# A minibinder against a DUF433 domain-containing protein

The surface covered by the binder was a long, mostly helical stretch of a DUF433 domain-containing protein from Acidobacteriota. It was rich in arginine, with isoleucines and a phenylalanine offering nonpolar footholds among the charges. The 84-residue minibinder lay along it mainly through its second and third helices and the loop between them.

Target sequence: MVELSLTQTTPLVQEADGTVRIPGSRVTLDTLVGAFQKGATAEQIQDSFPSISLRQIYGAIAYYLEHEAEVEAYLKMRRAEAETIRHEIESQQDTSGFKARIRARRAKLIRSP

Starting binder sequence: SERLREAERAVEEFREDMIRRIDEKVEDEEIKEEMKEVVQIRYNFAMMLLEQAKARDGHPFLIENALEVRDESRADFEELLSEA

Modelled complex:
């Protein structure tokens, strides 16, 4: 009779800054969940990230499926962080009016005597 | 596959393509120079987002933001170039 070990470790680590990733890699939970939500299979994900194993990918997906609310809250926080950083950078180099300026310059050229 | 490096290449290709198309289609030197200056600013914006992503081990939402800046910028310039 073969007895099976039914306990295994989730293949995720949380860094000091709160980022969750596959151990020994730079692949984040964000990336894996994003790909899964778009319909990618574990094999397709591994093709994009060959340094991580199918066991790690399936383990991360299983964790997400069991903890959907918590992972979604985590991803919402990560997206908000990215949006804050985008706004800070954008505020330093706003170009929103440039099309109007170009069009005004073109109009003056056409009317030049 | 390095998502960050792919994004950096995509943003660089955008800058090179827009500079080339501005040089080809815009006759007025002052307008040409202003458009190229804005291309450089939009490129720098996307690249600063990628630098922040790199500092955060390839933060996917920052990479996504950089590519959105590239796409929004391309649309703006294509609009102006189509009017020339």
């Amino acid at each position: 009779m073969v007895e099976l070990s039914l306990t295994q470790t989730t293949p995720l680590v949380q860094e000091a800054d709160g980022t969750v990733r596959i151990p020994g890699s730079r692949v984040t939970l964000d990336t894996l969940v994003g790909a899964f939500q778009k319909g990618a299979t574990a094999e397709q994900i591994q093709d994009s990230f060959p340094s991580i194993s199918l066991r790690q990918i399936y383990g991360a997906i299983a964790y997400y499926l069991e903890h959907e609310a918590e992972v979604e809250a985590y991803l919402k926080m990560r997206r908000a962080e990215a949006e804050t950083i985008r706004h800070e950078i954008e505020s330093q180099q706003d170009t929103s009016g440039f099309k109007a300026r170009i069009r005004a310059r073109r109009a003056k050229l056409i009317r030049s005597p | 596959s390095e998502r960050l490096r792919e994004a950096e290449r995509a943003v660089e290709e955008f800058r090179e393509d827009m500079i080339r198309r501005i040089d080809e289609k815009v006759e007025d030197e002052e307008i040409k120079e202003e458009m190229k200056e804005v291309v450089q600013i939009r490129y720098n914006f996307a690249m600063m987002l990628l630098e922040q992503a790199k500092a955060r081990d390839g933060h996917p939402f920052l990479i996504e933001n950089a590519l959105e800046v590239r796409d929004e910028s391309r649309a703006d310039f294509e609009e102006l170039l189509s009017e020339a």

Every statement about binding here rests on prediction, and the structures too were computed, not measured. In each round a script applied mutations to the best design so far, called the template. Because the mutations came in groups, the part played by any one of them could only be inferred.

## The connecting loop and the second helix

Round 1 introduced H59Y and V69W. Binder H59, in the loop, lay against target R78 and hydrogen-bonded to target E81, while V69 in the third helix grazed target R86. The change was predicted to hurt binding severely. Y59 met target R78 and A82 and hydrogen-bonded to the R78 backbone, but gave up the bond to E81; W69 made only glancing contacts. The lost bond or poorly accommodated bulk may have been responsible.

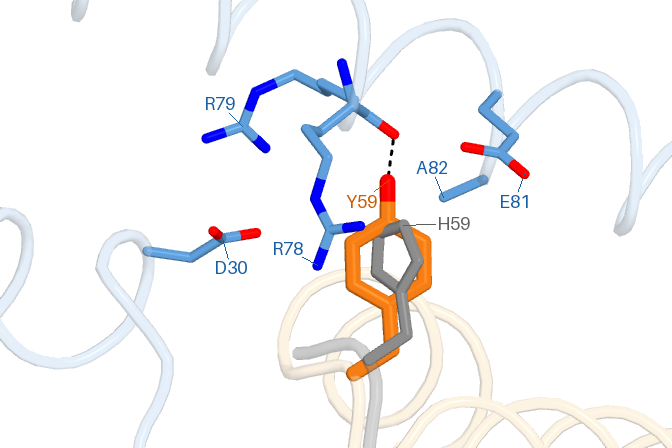
H59Y near target R78, E81 and A82, with the old side chain gray, the new one orange and target residues blue. The close-ups each come from a single predicted structure, whose polar contacts are dashed; only those that persist from model to model count as bonds in the text.

Round 2 paired R42L in the second helix with E79R in the third. Binder R42 had hydrogen-bonded to target T95, and E79 had formed salt bridges with target K99 and R103. Grafting the pair onto the template loosened its predicted grip. L42 settled against target T95 and F98, while R79 only brushed target R103. Nonpolar contact probably could not repay a lost hydrogen bond and a charge reversal beside basic residues.

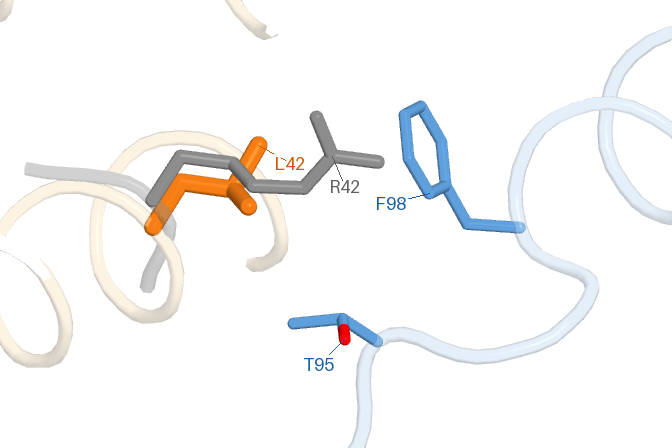
R42L beside target T95 and F98.

Round 3 combined I31K, Q52W and H59S. In the second helix, I31 had touched target I102, R105 and R106, and Q52 target I85; H59 had engaged target R78 and E81. Carrying these mutations, the binder was predicted to interact far more weakly than the template. It could not be placed reliably, so no contacts explained the result, although a lysine facing target arginines was a plausible liability.

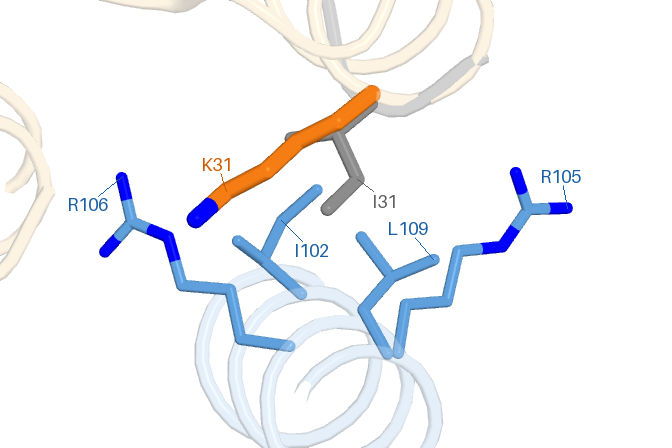
I31K near target I102, R105 and R106, with the variant laid onto the earlier pose.

In round 4 the binder was altered by F45E and L80D. F45, in the second helix, had covered target R86, I89 and E90; L80, in the third, had nestled among target F98, K99, I102 and R103. The modelled grip was loosened. E45 sat near the like charge of target E90, and D80 kept only a backbone hydrogen bond to target R106. Removing leucine from a nonpolar patch seemed the likelier cost.

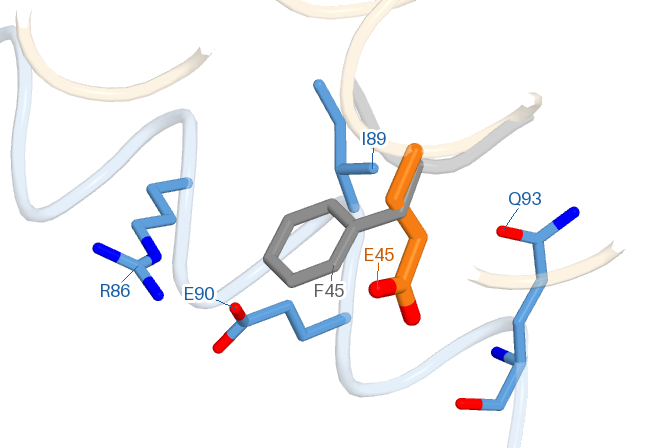
F45E among target R86, I89, E90 and Q93.

Round 5 brought R42N, L49F and E64Q. Binder R42 had bonded to target T95, L49 had rested on target R86 and I89, and E64 had paired with target R79. The change greatly hurt predicted binding. F49 reached target I85 as well, but N42 scarcely met T95, Q64 had no lasting partner, and binder F45 lost target R86 and E90. Lost polar links and crowding by the new ring may both have contributed.

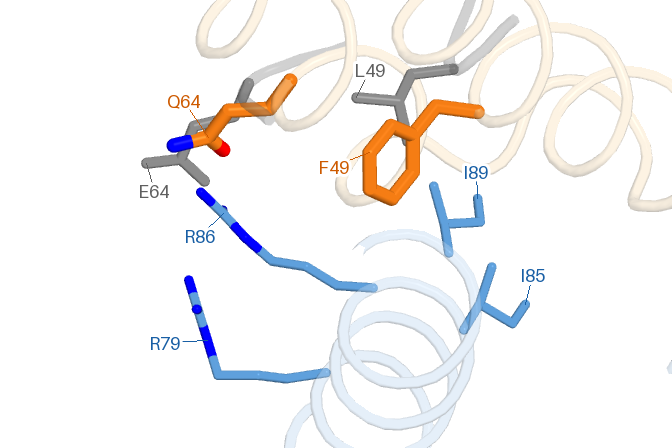
L49F and E64Q with target R79, I85, R86 and I89.

## Along the helical faces

Round 6 introduced R3E, R21Q and E34Y. In the binder's first helix, R3 had skimmed target T31 and R21 had no regular contact. E34, in the second, had formed salt bridges with target R101 and R105 and touched I102. Grafting on these mutations improved the predicted grip, and the variant became the template.

Y34 lay against target F98, R101 and I102, while the first-helix positions stayed peripheral. Binder R56 and D57 also gained backbone hydrogen bonds to target R21. Tyrosine plausibly helped, since its ring can cover both nonpolar side chains and an arginine's stalk, but removing positive charge from a binder facing a basic surface may also have mattered.

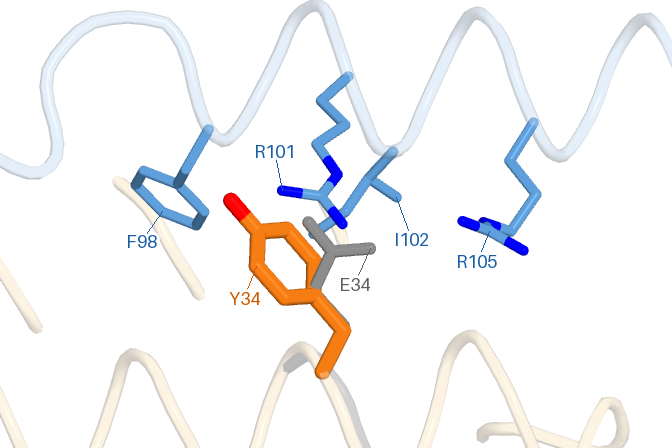
E34Y beside target F98, R101, I102 and R105.

Round 7 placed F61Q, V69W and E83T in the third helix. F61 had contacted target D30, L75, R78 and R79, V69 had grazed target R86, and binder E83 had paired with target R103 and R106. With these mutations, the computed interaction was weaker than the template's. Q61 hydrogen-bonded to target D30 but left L75, T83 hydrogen-bonded to target R106, and W69 remained marginal. The new bonds were apparently poor substitutes for aromatic contact and salt bridges.

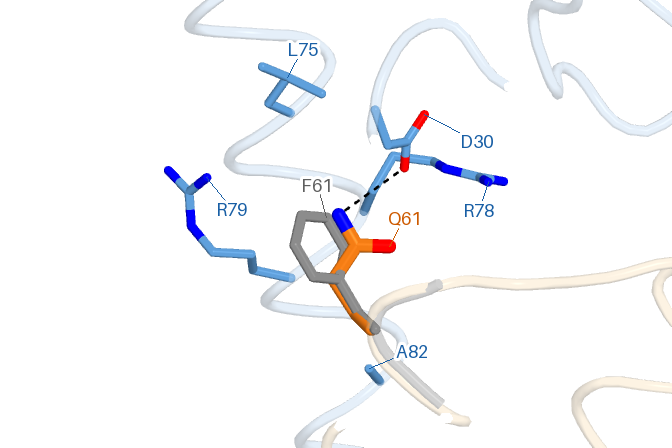
F61Q near target D30, L75, R78 and R79.

Round 8 altered the binder by I31W and F45S. I31 had touched target R105, and F45 had spread over target R86, I89 and E90. The predicted grip stayed about as it was, and the template was retained. W31 reached target I102 and R106, and the S45 side chain hydrogen-bonded to target Q93. Either the phenyl ring was dispensable or the new contacts offset its loss.

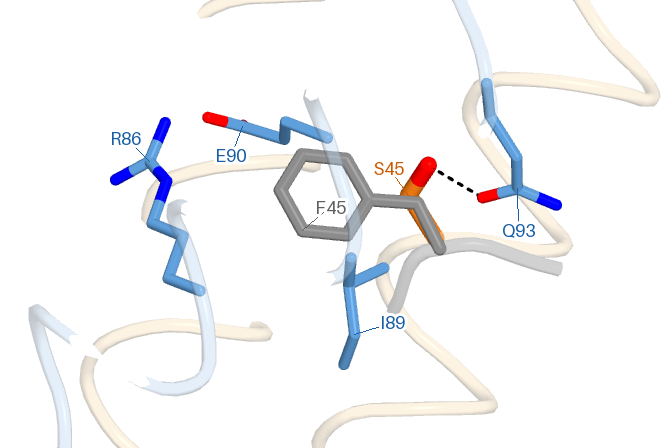
F45S with target R86, I89, E90 and Q93.

Round 9 joined V38E to N65A. Binder V38 had sat against target T95 and F98; N65 had hydrogen-bonded to the backbone of target A82 and touched R86. The change was computed to hurt binding. E38 retained only target F98, A65 lost the hydrogen bond, and binder I41 and R42 parted from target T95. A carboxylate probably suited this aromatic neighborhood poorly, and alanine could not replace the amide.

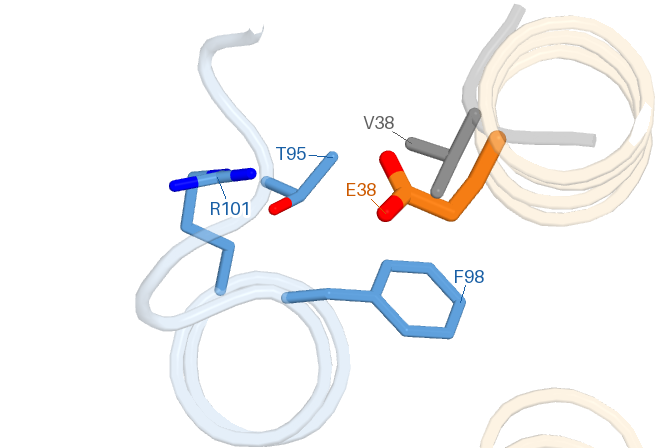
V38E near target T95, F98 and R101.

Round 10 made the mutations I31V and L80M. I31 had leaned on target R105, and L80 on target F98, K99, I102 and R103. Grafting them onto the template left the expected grip essentially unchanged, and neither was kept. V31 still met target R105, and M80 still covered target F98, K99 and I102, suggesting that another flexible nonpolar side chain could do leucine's job.

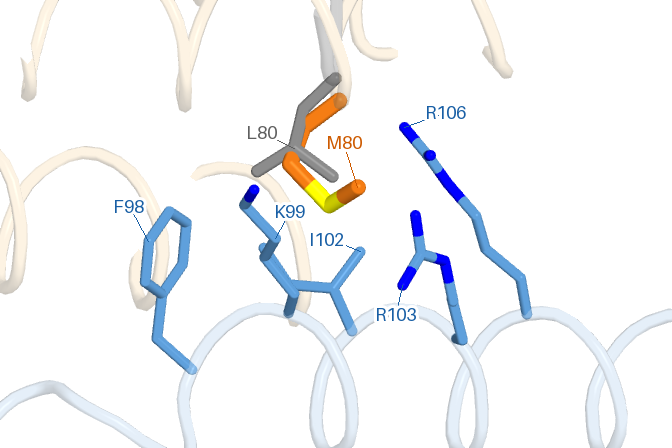
L80M among target F98, K99, I102, R103 and R106.

Round 11 put I41S, F45L and L49W on successive turns of the second helix. I41 had touched target Q93 and T95, while F45 and L49 together had covered target I85, R86, I89 and E90. The resulting interaction was predicted to be weaker than the template's. S41 nearly lost contact, L45 met target I89, E90 and Q93, and W49 kept leucine's partners. Binder R56 lost its links to target R21 and E81, perhaps because tryptophan nudged the helix.

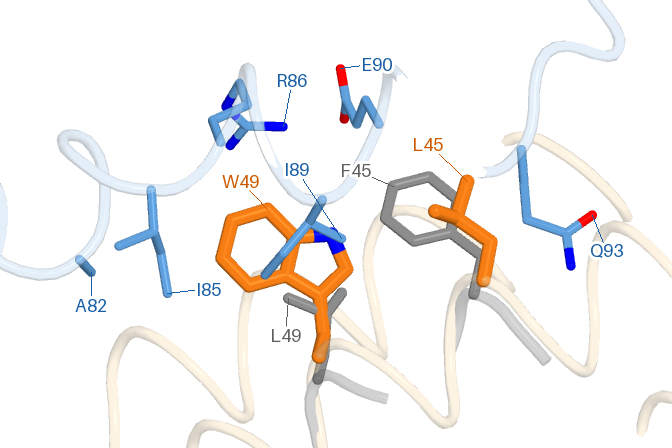
F45L and L49W along target I85, R86, I89, E90 and Q93.

## Around target F98 and the neighboring arginines

In round 12 the third helix was altered by V69P and F77D. V69 had lightly met target R86, and F77 had rested against target F98. The predicted grip was loosened drastically. P69 stayed marginal, D77 found no stable partner, and the binder shifted, losing contacts with target R105 and L109. Proline can disrupt a helix and aspartate cannot replace an aromatic surface, so either could have caused the shift.

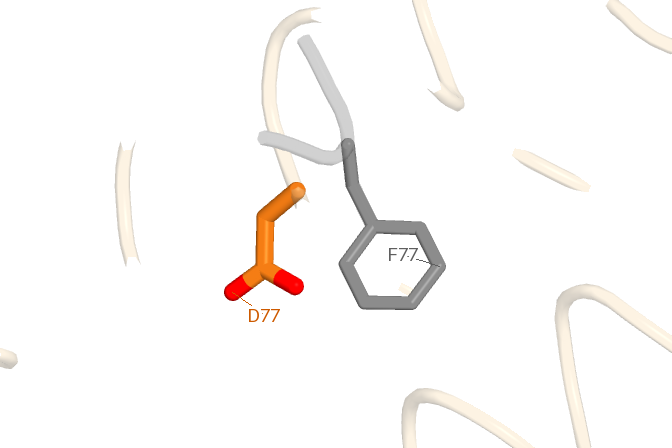
F77D, with the old binder laid onto the new pose and no target residue close enough to draw.

Round 13 combined R42I, Q52F and V69Y. R42 had bonded to target T95 and touched F98, Q52 had met target I85, and V69 had skimmed target R86. The change hurt modelled binding badly. I42 kept only target F98, F52 spanned target I85 and I89, and Y69 hydrogen-bonded to target T95. Binder Y34, V38 and I41 each lost a partner, suggesting that the new contacts disturbed the seating of the second helix.

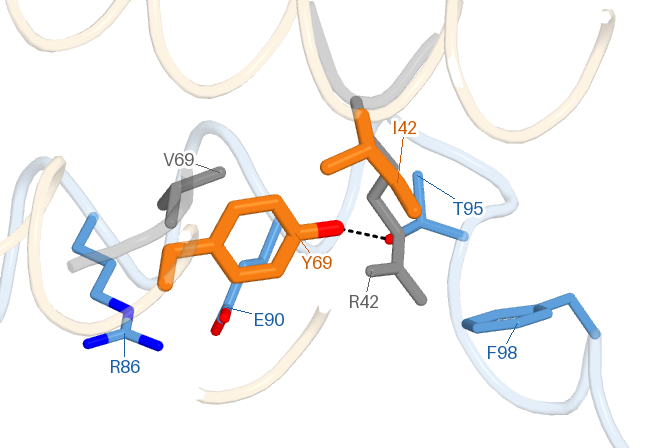
R42I and V69Y near target R86, E90, T95 and F98.

Round 14 introduced V38L and E64R. V38 had contacted target T95 and F98, and E64 had formed a salt bridge with target R79. Grafting both onto the template loosened its computed grip. L38 kept the same partners, though binder Y34 lost target F98 and binder I41 and R42 lost target T95. R64 now faced the like charge of target R79. Repulsion and crowding were both plausible causes.

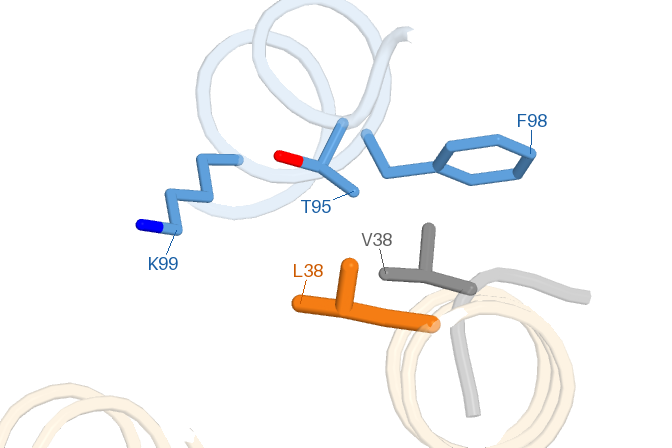
V38L beside target T95, F98 and K99.

Round 15 brought E3D, E68R and E83D. Binder E3 had grazed target T31, E68 had paired with target R86, and binder E83 with target R103 and R106. Carrying these, the binder formed a weaker predicted interaction than the template. D3 brushed target F49, R68 stood near the positive target R86, and D83 paired only with target R103. The new arginine and the shorter reach of aspartate may have combined to erode the charge match.

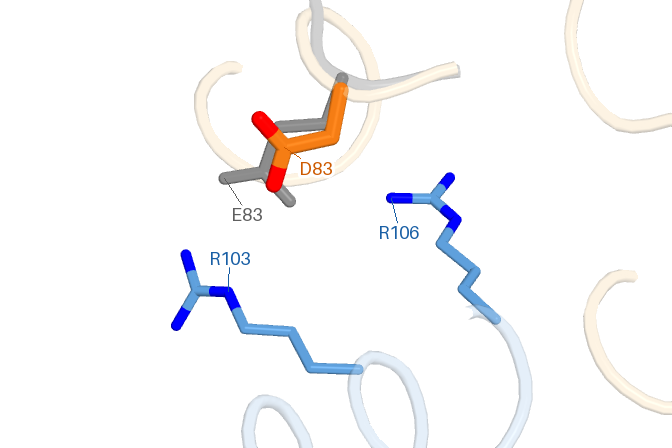
Binder E83D facing target R103 and R106.

## From the loop toward target I89 and I102

Round 16 altered the binder around its loop by R56F, F61W and L62I. R56 had linked to target R21 and E81, F61 had covered target D30, L75, R78 and R79, and L62 target A82 and I85. The expected grip was greatly loosened. F56 touched only target I85, W61 lost target D30 and L75, and I62 kept leucine's partners. Lost polar links and an ill-fitting larger ring were the likely costs.

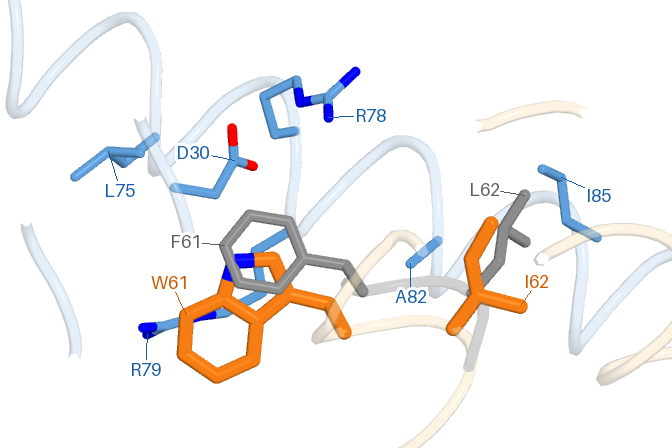
F61W and L62I with target D30, L75, R78, R79, A82 and I85.

Round 17 paired E2I with F45D. Binder E2 had no lasting target contact, whereas F45 had lain over target R86, I89 and E90. The change was predicted to help binding, and both mutations entered the template. I2 remained off the interface, D45 touched target I89 and E90 despite sharing the latter's charge, and binder V69 came into firmer contact with target R86. These contacts did not readily explain the gain.

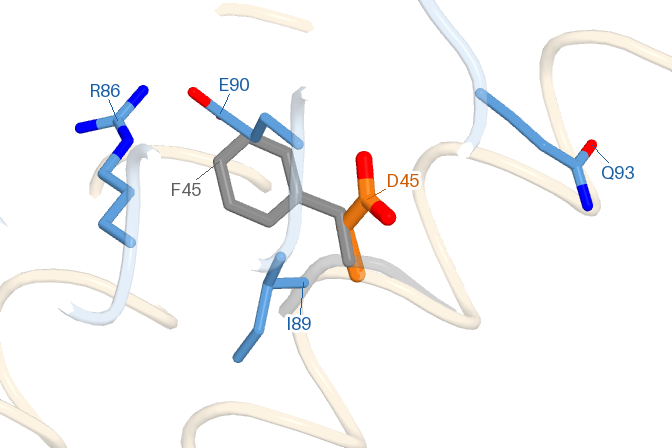
F45D near target R86, I89, E90 and Q93.

Round 18 introduced M48I, F61V and L62K. M48 had touched target I89, F61 target D30, L75, R78 and R79, and L62 target A82 and I85. Grafting these onto the template sharply loosened its predicted grip. No trustworthy arrangement of the complex emerged. Shrinking the aromatic side chain while placing a charge against nonpolar residues may have unseated this end of the binder.

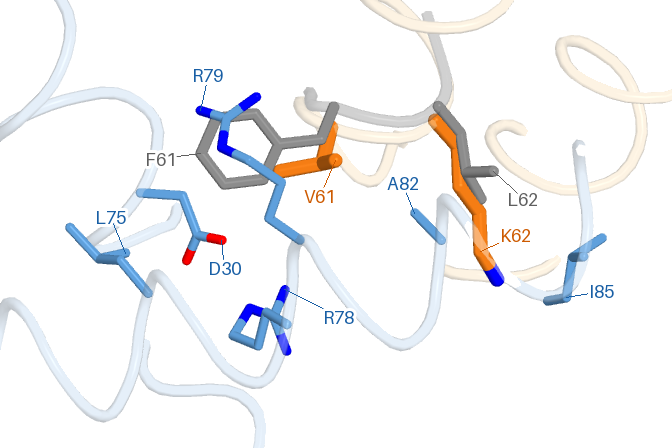
F61V and L62K with target L75, R78, R79, A82 and I85.

Round 19 combined D28N, M35L and E68K. Binder D28, in a loop, had touched target L109, M35 had met target I102, and E68 had paired with target R86. With these mutations, the predicted interaction roughly matched that of the template, which was retained. L35 reached target F98 as well as I102, while N28 and K68 only skimmed their old partners. The E68 salt bridge was apparently dispensable, or else offset by the added nonpolar contact.

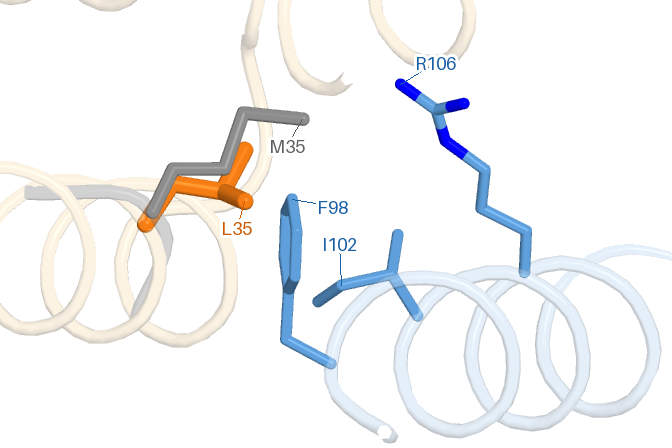
M35L near target F98, I102 and R106.

## The interface as a whole

The best design came from round 17 and carried E2I, R3E, R21Q, E34Y and F45D. It was predicted to bind far better than the starting design, with a confidently modelled interface.

Final binder sequence: SIELREAERAVEEFREDMIRQIDEKVEDEEIKEYMKEVVQIRYNDAMMLLEQAKARDGHPFLIENALEVRDESRADFEELLSEA

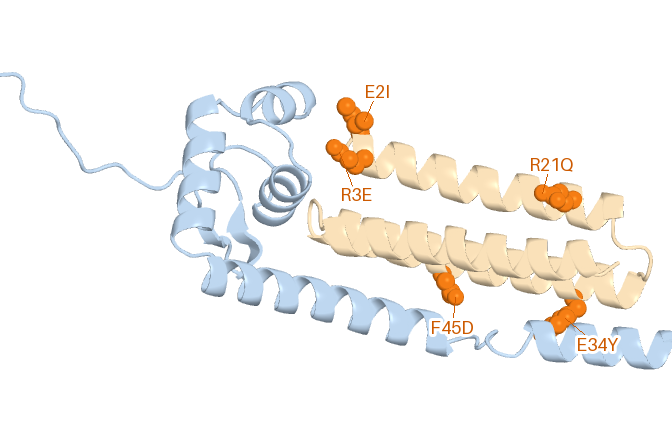
The final complex, with the target pale blue, the binder pale orange and side chains that differ from the start as orange spheres.

The predictions favored nonpolar cover for target F98 and I102: tyrosine at binder position 34, compact valine at 38, phenylalanine at 77, and leucine or methionine at 35 and 80. At the other end they favored binder F61 against target L75 and its neighboring arginines, with L49 and L62 along target I85.

The favored designs also kept polar links from binder R42 to target T95, from R56 and H59 to target E81, and from N65 to target A82. Binder glutamates at 64, 79 and 83 met the target's positive charges. Position 45 needed no ring and accepted small polar side chains, while 31 accepted nonpolar ones of different sizes.

Although no mutation was tested alone, the predictions argued against charges at binder positions 38, 62, 77 and 80, arginine at 64 or 79, aromatic bulk at 49, 52 or 69, and proline within the third helix.